Substitutions in a minibinder against Frog virus 3 ICP-18

The target is immediate-early protein ICP-18 from Frog virus 3.

Target sequence: MRMIQAYLCDSVSGEPYTCKGDLCEIPFNRNFTIDLVNLSVSTEFQVKITMTPHHDLGTFVVEPKNVFSIKRAVKGDAAFKVERAAGWLPDTPQVLTLFVYERLNPVEWHSECMYENLETDGGTVIVPGEATGQRFGTATEVPTMFLFKRMFVVKGV

Starting minibinder sequence: SKLARQLAAIGKQIKDIKRVQKKKAALREKHRQRLEKKARAKYYGEEGLTEEEEAQDAKDKAEYKRLSKKKDRMLARLARMIAAAQQ

A model of the two together, with the target as the first chain:
Amino acid sequence: MRMIQAYLCDSVSGEPYTCKGDLCEIPFNRNFTIDLVNLSVSTEFQVKITMTPHHDLGTFVVEPKNVFSIKRAVKGDAAFKVERAAGWLPDTPQVLTLFVYERLNPVEWHSECMYENLETDGGTVIVPGEATGQRFGTATEVPTMFLFKRMFVVKGV
Amino acid sequence: SKLARQLAAIGKQIKDIKRVQKKKAALREKHRQRLEKKARAKYYGEEGLTEEEEAQDAKDKAEYKRLSKKKDRMLARLARMIAAAQQ
Repeated sequence: MRMIQAYLCDSVSGEPYTCKGDLCEIPFNRNFTIDLVNLSVSTEFQVKITMTPHHDLGTFVVEPKNVFSIKRAVKGDAAFKVERAAGWLPDTPQVLTLFVYERLNPVEWHSECMYENLETDGGTVIVPGEATGQRFGTATEVPTMFLFKRMFVVKGV
Repeated sequence: SKLARQLAAIGKQIKDIKRVQKKKAALREKHRQRLEKKARAKYYGEEGLTEEEEAQDAKDKAEYKRLSKKKDRMLARLARMIAAAQQ
């Protein structure tokens, strides 16, 4: 079992979607989150997330013993959701790819890392196309070691 | 199916952990504000914490520690649930 786990969750209920292998079927026009679970007592993970083909959604740090819900890309404020292709374009599944790294911290951070990541949900006014209100802090750059890649093939239903 | 029920349980556990994390974050922020008030009293002569505020800070510290232990148990259970679902 990997110490960092990822789930695609419905934004309202919080329930993870069942995936068959990499294929995750998500209802059209439903907001979802990418939930990262760090089960490690001491390892800090860095997760770069991209969407097909090379849309960089951002790089996120998940502290030990922490759950972090990603509700939007670092750039922009729109929630993640699956929409039908417009006009004449075919409905092509999107591929979410998580690149997972271990952060190699040379500093003894145990006393400073007792605090968990603070996630700010901001305003929660729900209107079509409304911003999520999630805010991110900046993390210190450190050396990293690549561990593995996780893919979700997201198809609307 | 069995997997769907397992994932729903995992989702609920994740949701409950997030709730604990939010409670802990709120307590940390209250403590930070009290530390700021103490610093202003020390360096600028402003009014310090009242006896009631000191007592509340002590209660908040105890609650923070209780929630930390609770979160550790919840994470341990979540790890077992995830392992079972992956077999």

Every structure and outcome described here is a computed prediction, and none has been measured experimentally.

Variant 1. The binder receives A4K, R28E and D60N. On helix 1, A4 grazes target T18 and R28 rests against target L118, while D60 on helix 2 has no lasting contact. The predicted outcome for engagement of the target is essentially no change, so the starting design stays. K4 and N60 have no steady partners, and E28 sits near the like charge of target E112. Tolerance of a charge reversal suggests that position 28 contributes little.

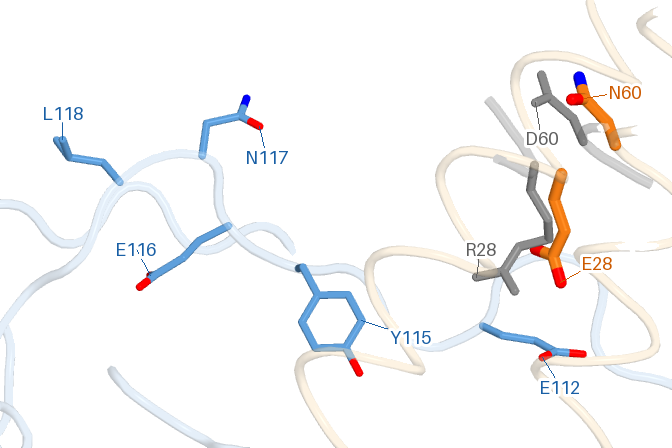
R28E and D60N with target E112, Y115 and L118, showing old side chains in gray, new ones in orange and target residues in blue. The close-ups each come from a single predicted structure, whose polar contacts are dashed; some don't hold up in repeat predictions, and the text doesn't count them.

Variant 2. Q21M, L35Q and K42L all lie on helix 1. Of these residues only Q21 engages the target, lying against V67 and hydrogen bonding to its backbone and to N66. Predicted binding goes down, and the substitutions are dropped. M21 touches target V67 and E119, but the glutamine's hydrogen bonds are gone, as is the one from binder K71 to target N66. Methionine's inability to replace an amide on this strand is a likely cause, though the other substitutions may contribute.

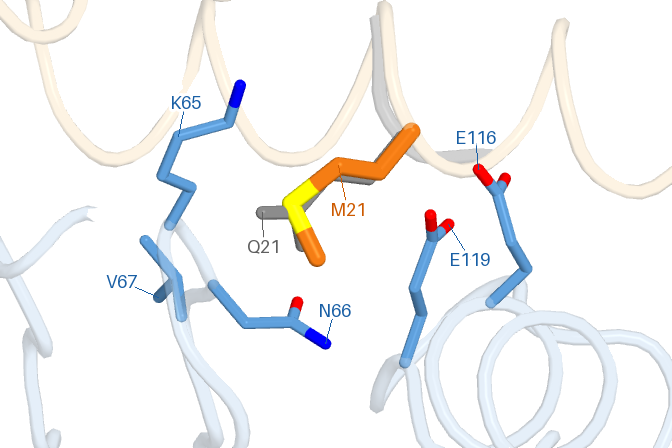
Q21M with target K65, N66, V67 and E119.

Variant 3. A39R changes a helix 1 residue with no steady contact, and A83V a helix 2 residue that just brushes target M1. This variant is predicted to be a worse binder than the starting design, which remains the best design so far. V83 settles against target M1 and R39 finds no partner, while binder L78 and I82 lose target L39 and Y7, respectively. That lost packing may explain the decline, but it cannot be assigned to either substitution.

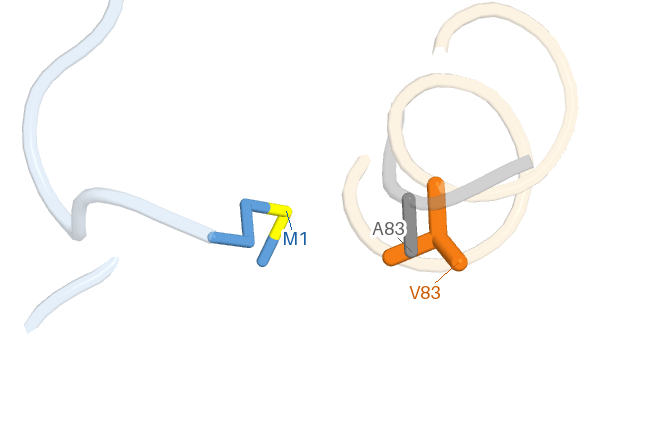
A83V with target M1.

Variant 4. The substitutions are I14T, Y64R and Q86N. I14 on helix 1 nestles against target Y7 and V37. On helix 2, Y64 skims target M114 and Y115, and Q86 hydrogen bonds to target Q5. This binder is expected to bind about as avidly as the starting design and is not kept. All three new side chains make only glancing contacts, but binder K24 gains a salt bridge to target D121, and binder R28 a hydrogen bond to the target's T120 backbone. These may offset the reduced hydrophobic contact.

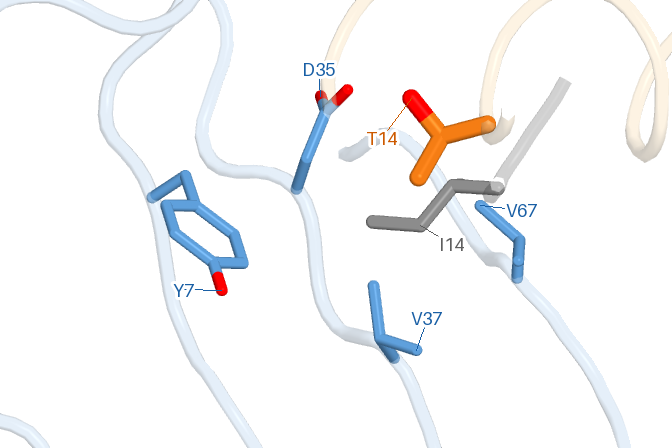
I14T with target Y7, V37 and V67.

Variant 5. Helix 1 takes A4K, K15R and K18L. A4 and K15 lightly touch target T18 and S13, respectively, while K18 forms a salt bridge with target D35, hydrogen bonds to S69 and lies along V67. The computed outcome is a slight improvement, making this the best design so far. R15 hydrogen bonds to the backbone of target S13 and G14, L18 trades the lysine's polar bonds for packing against target V67 and S69, and K4 has no steady contact. Arginine's reach and multiple donors plausibly suit the loop's carbonyls, although its effect is not isolated.

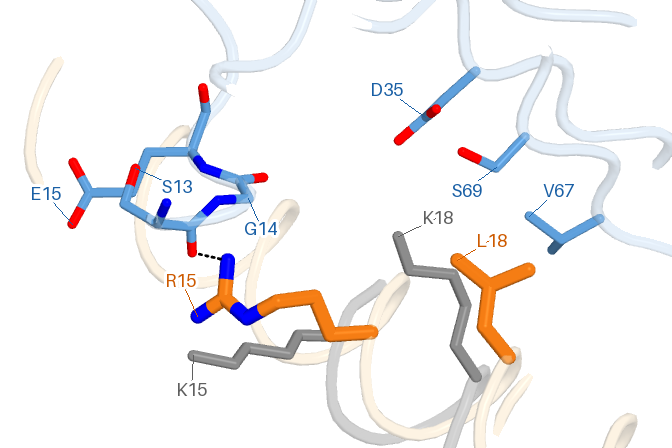
K18L and K15R with target S13, G14, D35, V67 and S69.

Variant 6. L18K restores the lysine, and H31L comes with it further along helix 1. Beforehand, L18 contacts target V67 and S69, and H31 leans on target Y115. Predicted binding goes up slightly, and both substitutions are carried forward. The binder shifts on the target, K18 recovers its bonds to target D35 and S69, and binder Q21 regains a hydrogen bond to target N66 that was lost in variant 5. The restored polar contacts may help, but so might leucine's preference for helices, even though L31 has no stable partner.

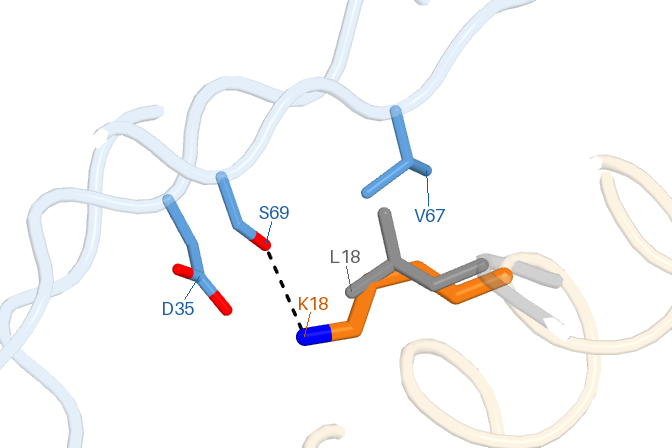
L18K with target D35, V67 and S69.

Variant 7. R28M is paired with Y64H. In the current pose, R28 lies against target M114 and Y115, and Y64 makes no lasting contact. The variant is predicted to be about as good a binder as the best design so far, which stands. M28 contacts target Y115, as do binder R32 and L35, and H64 meets target E112. Extra contacts along this stretch of the target apparently add little.

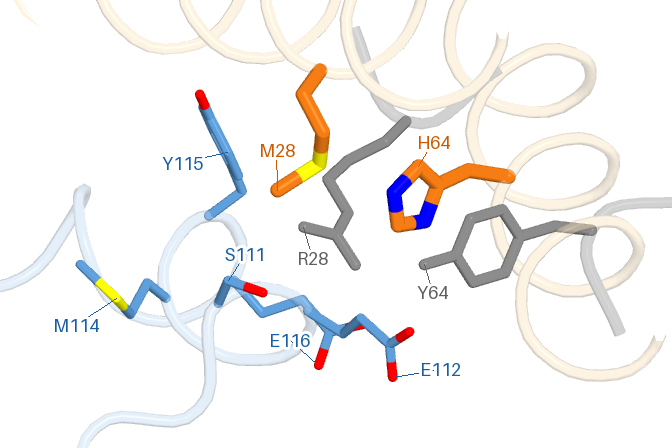
R28M and Y64H with target E112, M114 and Y115.

Variant 8. K18L is combined with E54Y and A83V. K18 engages target D35, V67 and S69, E54 on helix 2 has no steady partner, and A83 only grazes target M1. The resulting binder is expected to bind more avidly and becomes the best design so far. L18 covers target V67 and S69, V83 packs against target M1, and Y54 stays unengaged. Binder R15 and L78 also gain packing against target G14 and V37, respectively. Broader nonpolar contact is a reasonable explanation, but context seems to matter: A83V was part of a loss in variant 3, and changes in both directions at position 18 have accompanied gains.

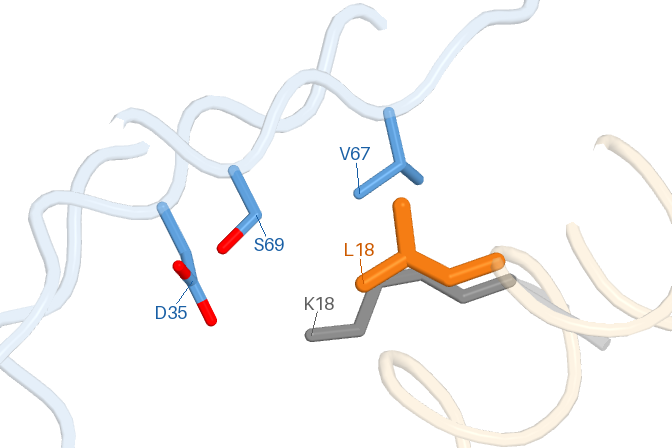
K18L with target D35, V67 and S69.

Variant 9. Q33A and R34F on helix 1 join Y64H on helix 2, and none of the old residues holds a target contact. Modelled binding stays about where it is, so none is adopted. The new side chains are equally unengaged, and the only addition is packing between binder Q21 and target N66. These positions probably tolerate change because they lie outside the main interface.

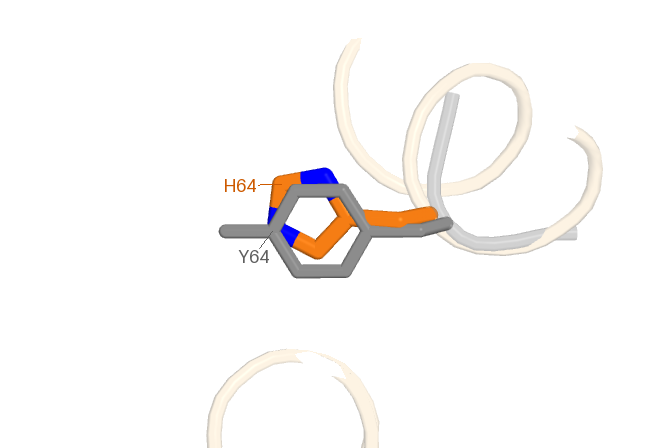
Y64H, with no target residue near enough to draw.

Variant 10. R28M and Y64H return, now with L31H. R28 brushes target E116, while L31 and Y64 have no persistent contacts. The predicted outcome for engagement is a loss, and variant 8 is retained. None of the new residues holds the target, and binder Q21 loses its hydrogen bond to target N66. Since R28M and Y64H were neutral together in variant 7, suspicion falls on L31H, though the background differs. The contacts offer no clear explanation, but histidine's weaker helix preference is a possibility.

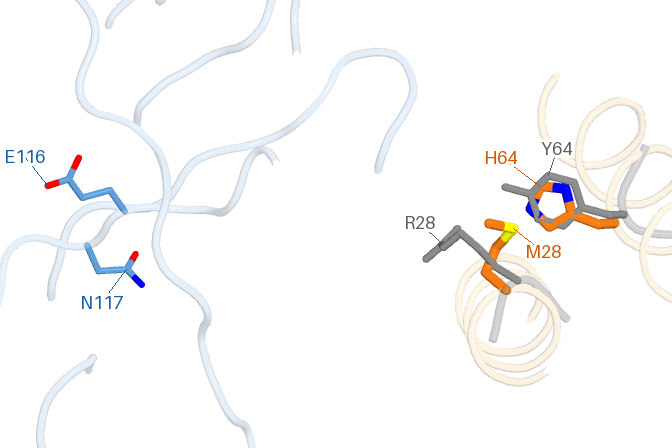
R28M and Y64H with target E116 and N117.

Variant 11. R28H accompanies L75G and A79Y on helix 2. R28 skims target E116, L75 lies against target K65, and A79 sits against target L39. Predicted binding falls sharply, and the variant is set aside. The binder cannot be placed reliably, so there are no new contacts to read. Glycine would remove a packing side chain and loosen the helix, and tyrosine may not fit where alanine did. Either could account for the fall.

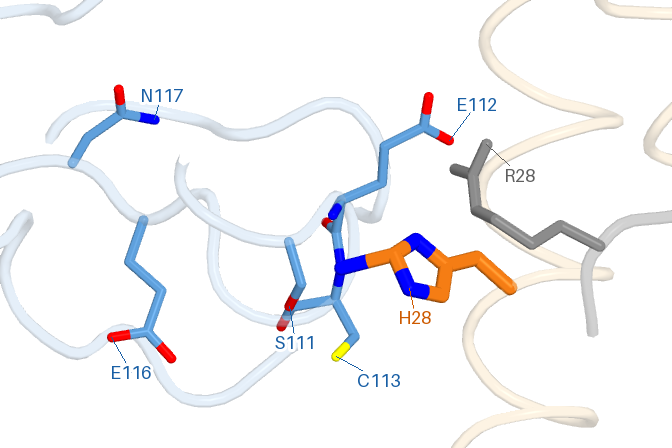
R28H with target S111, E112 and E116.

Variant 12. R15K, L18K and V83A restore three starting residues. R15 touches target G14 and hydrogen bonds to its backbone, L18 contacts target V67 and S69, and V83 meets target M1. This is predicted to be a worse binder than the best design so far and is not kept. K15 scarcely reaches target V12 and S13, and K18 bonds to target S69 without recovering the D35 salt bridge. A83 still contacts target M1, but binder L78 loses target V37. The weaker hold on the G14 loop may matter, though the three effects cannot be separated.

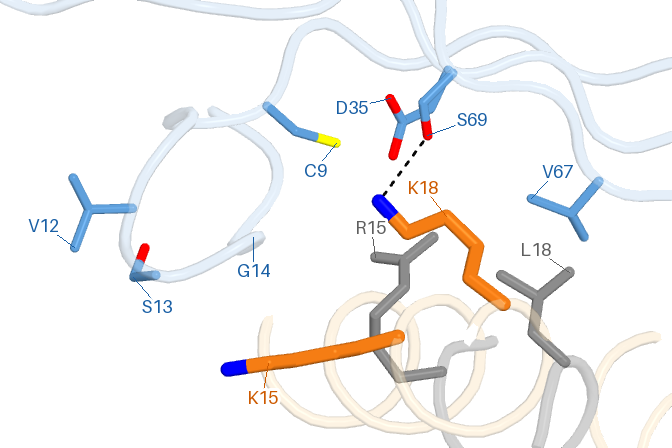
L18K and R15K with target S13, G14, D35, V67 and S69.

Variant 13. R28M is tried with E47P, in the loop between the binder's helices. R28 lightly touches target E116, and E47 has no steady contact. This binder is expected to bind about as avidly as variant 8, which stays. M28 packs against target M114 and Y115, and binder L31 and L35 also reach Y115, while the bond from binder Q21 to target N66 disappears. Again, contact around Y115 seems to bring no net benefit, and the loop appears to accept proline.

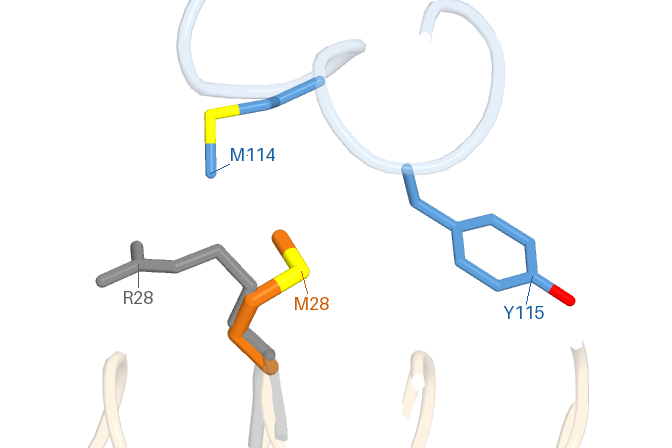
R28M with target M114 and Y115, the old binder superimposed on the new pose.

Variant 14. Helix 2 receives Y54K and Q86N. Y54 has no regular partner, and Q86 hydrogen bonds to target Q5. The computed outcome is no appreciable change, leaving the best design so far in place. Neither new residue keeps a target contact, asparagine presumably being too short to reach. The bond to target Q5 therefore looks dispensable, and Y54 is unlikely to have driven the gain in variant 8.

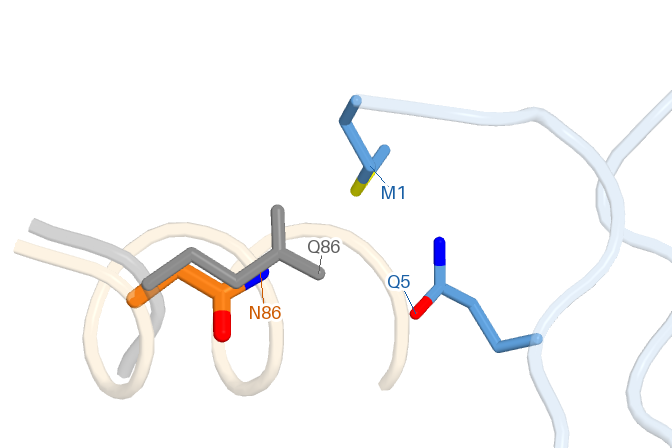
Q86N with target M1 and Q5.

Variant 15. I10L and R15Y on helix 1 come with I82Y on helix 2. I10 rests on target Y7, R15 holds target G14, and I82 fits against target M1, Q5 and Y7. Predicted binding drops steeply, and the substitutions are discarded. No trustworthy arrangement of the complex emerges, so any explanation is tentative. Reshaping both isoleucines around target Y7 could spoil a close fit, particularly with a bulky ring at 82, and tyrosine at 15 cannot reproduce arginine's hydrogen bonding.

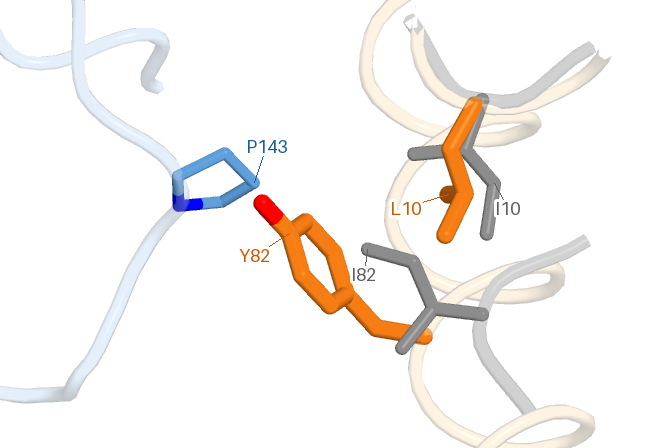
I82Y and I10L with target P143, the old binder superimposed on the new pose.

Variant 16. K12R on helix 1 is combined with R28E and D60N. K12 and D60 have no lasting contacts, and R28 grazes target E116. The variant is predicted to be about as good a binder as the best design so far and does not replace it. R12 and N60 remain unengaged. E28 contacts target M114 and Y115 and hydrogen bonds to the backbone of target E116, but also sits near that residue's negative charge, and binder Q21 loses its bond to target N66. These effects may cancel, or each may simply be small.

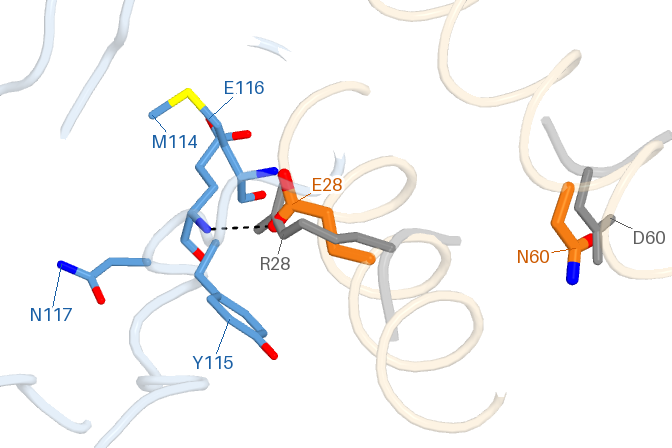
R28E and D60N with target M114, Y115 and E116.

The best design overall is variant 8, which differs from the start by A4K, K15R, K18L, H31L, E54Y and A83V. It is predicted to bind far better than the starting design, and its interface is modelled with confidence.

Final sequence: SKLKRQLAAIGKQIRDILRVQKKKAALREKLRQRLEKKARAKYYGEEGLTEEEYAQDAKDKAEYKRLSKKKDRMLARLARMIVAAQQ

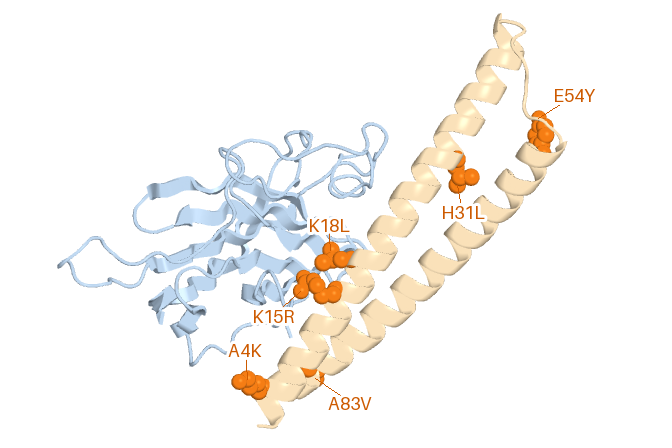
The final complex, with the target in pale blue, the binder in pale orange and side chains that differ from the start as orange spheres.

For this target, the predictions favor a binder that lays aliphatic side chains across Y7, V37, L39, V67 and M1. Binder I10, I14, I17 and L18 supply these from helix 1, and L78, a small A79, I82 and V83 from helix 2, with L75 against target K65. Polar contacts complete the interface: arginine at 15 for the target's G14 backbone, glutamine at 21 for its V67 backbone, lysine at 71 for its K65 backbone and N66, and aspartate at 72 for the charge of K65, although 71 and 72 were never varied. Position 18 accepts leucine or lysine, valine at 83 appears to depend on context, and leucine seems preferable to histidine at 31 despite having no steady contact.

The predictions argue most strongly against combinations that put glycine at 75 or large aromatic rings at 15, 79 or 82, and they also disfavor a set that replaces the amide at 21 with methionine, though none of these substitutions was tried alone. Binder positions 28, 54, 64 and 86 look permissive, and added contacts with the target's E112 to L118 stretch bring no evident gain. What they favor is keeping the close aliphatic fit and the hydrogen bonds to the target's backbone.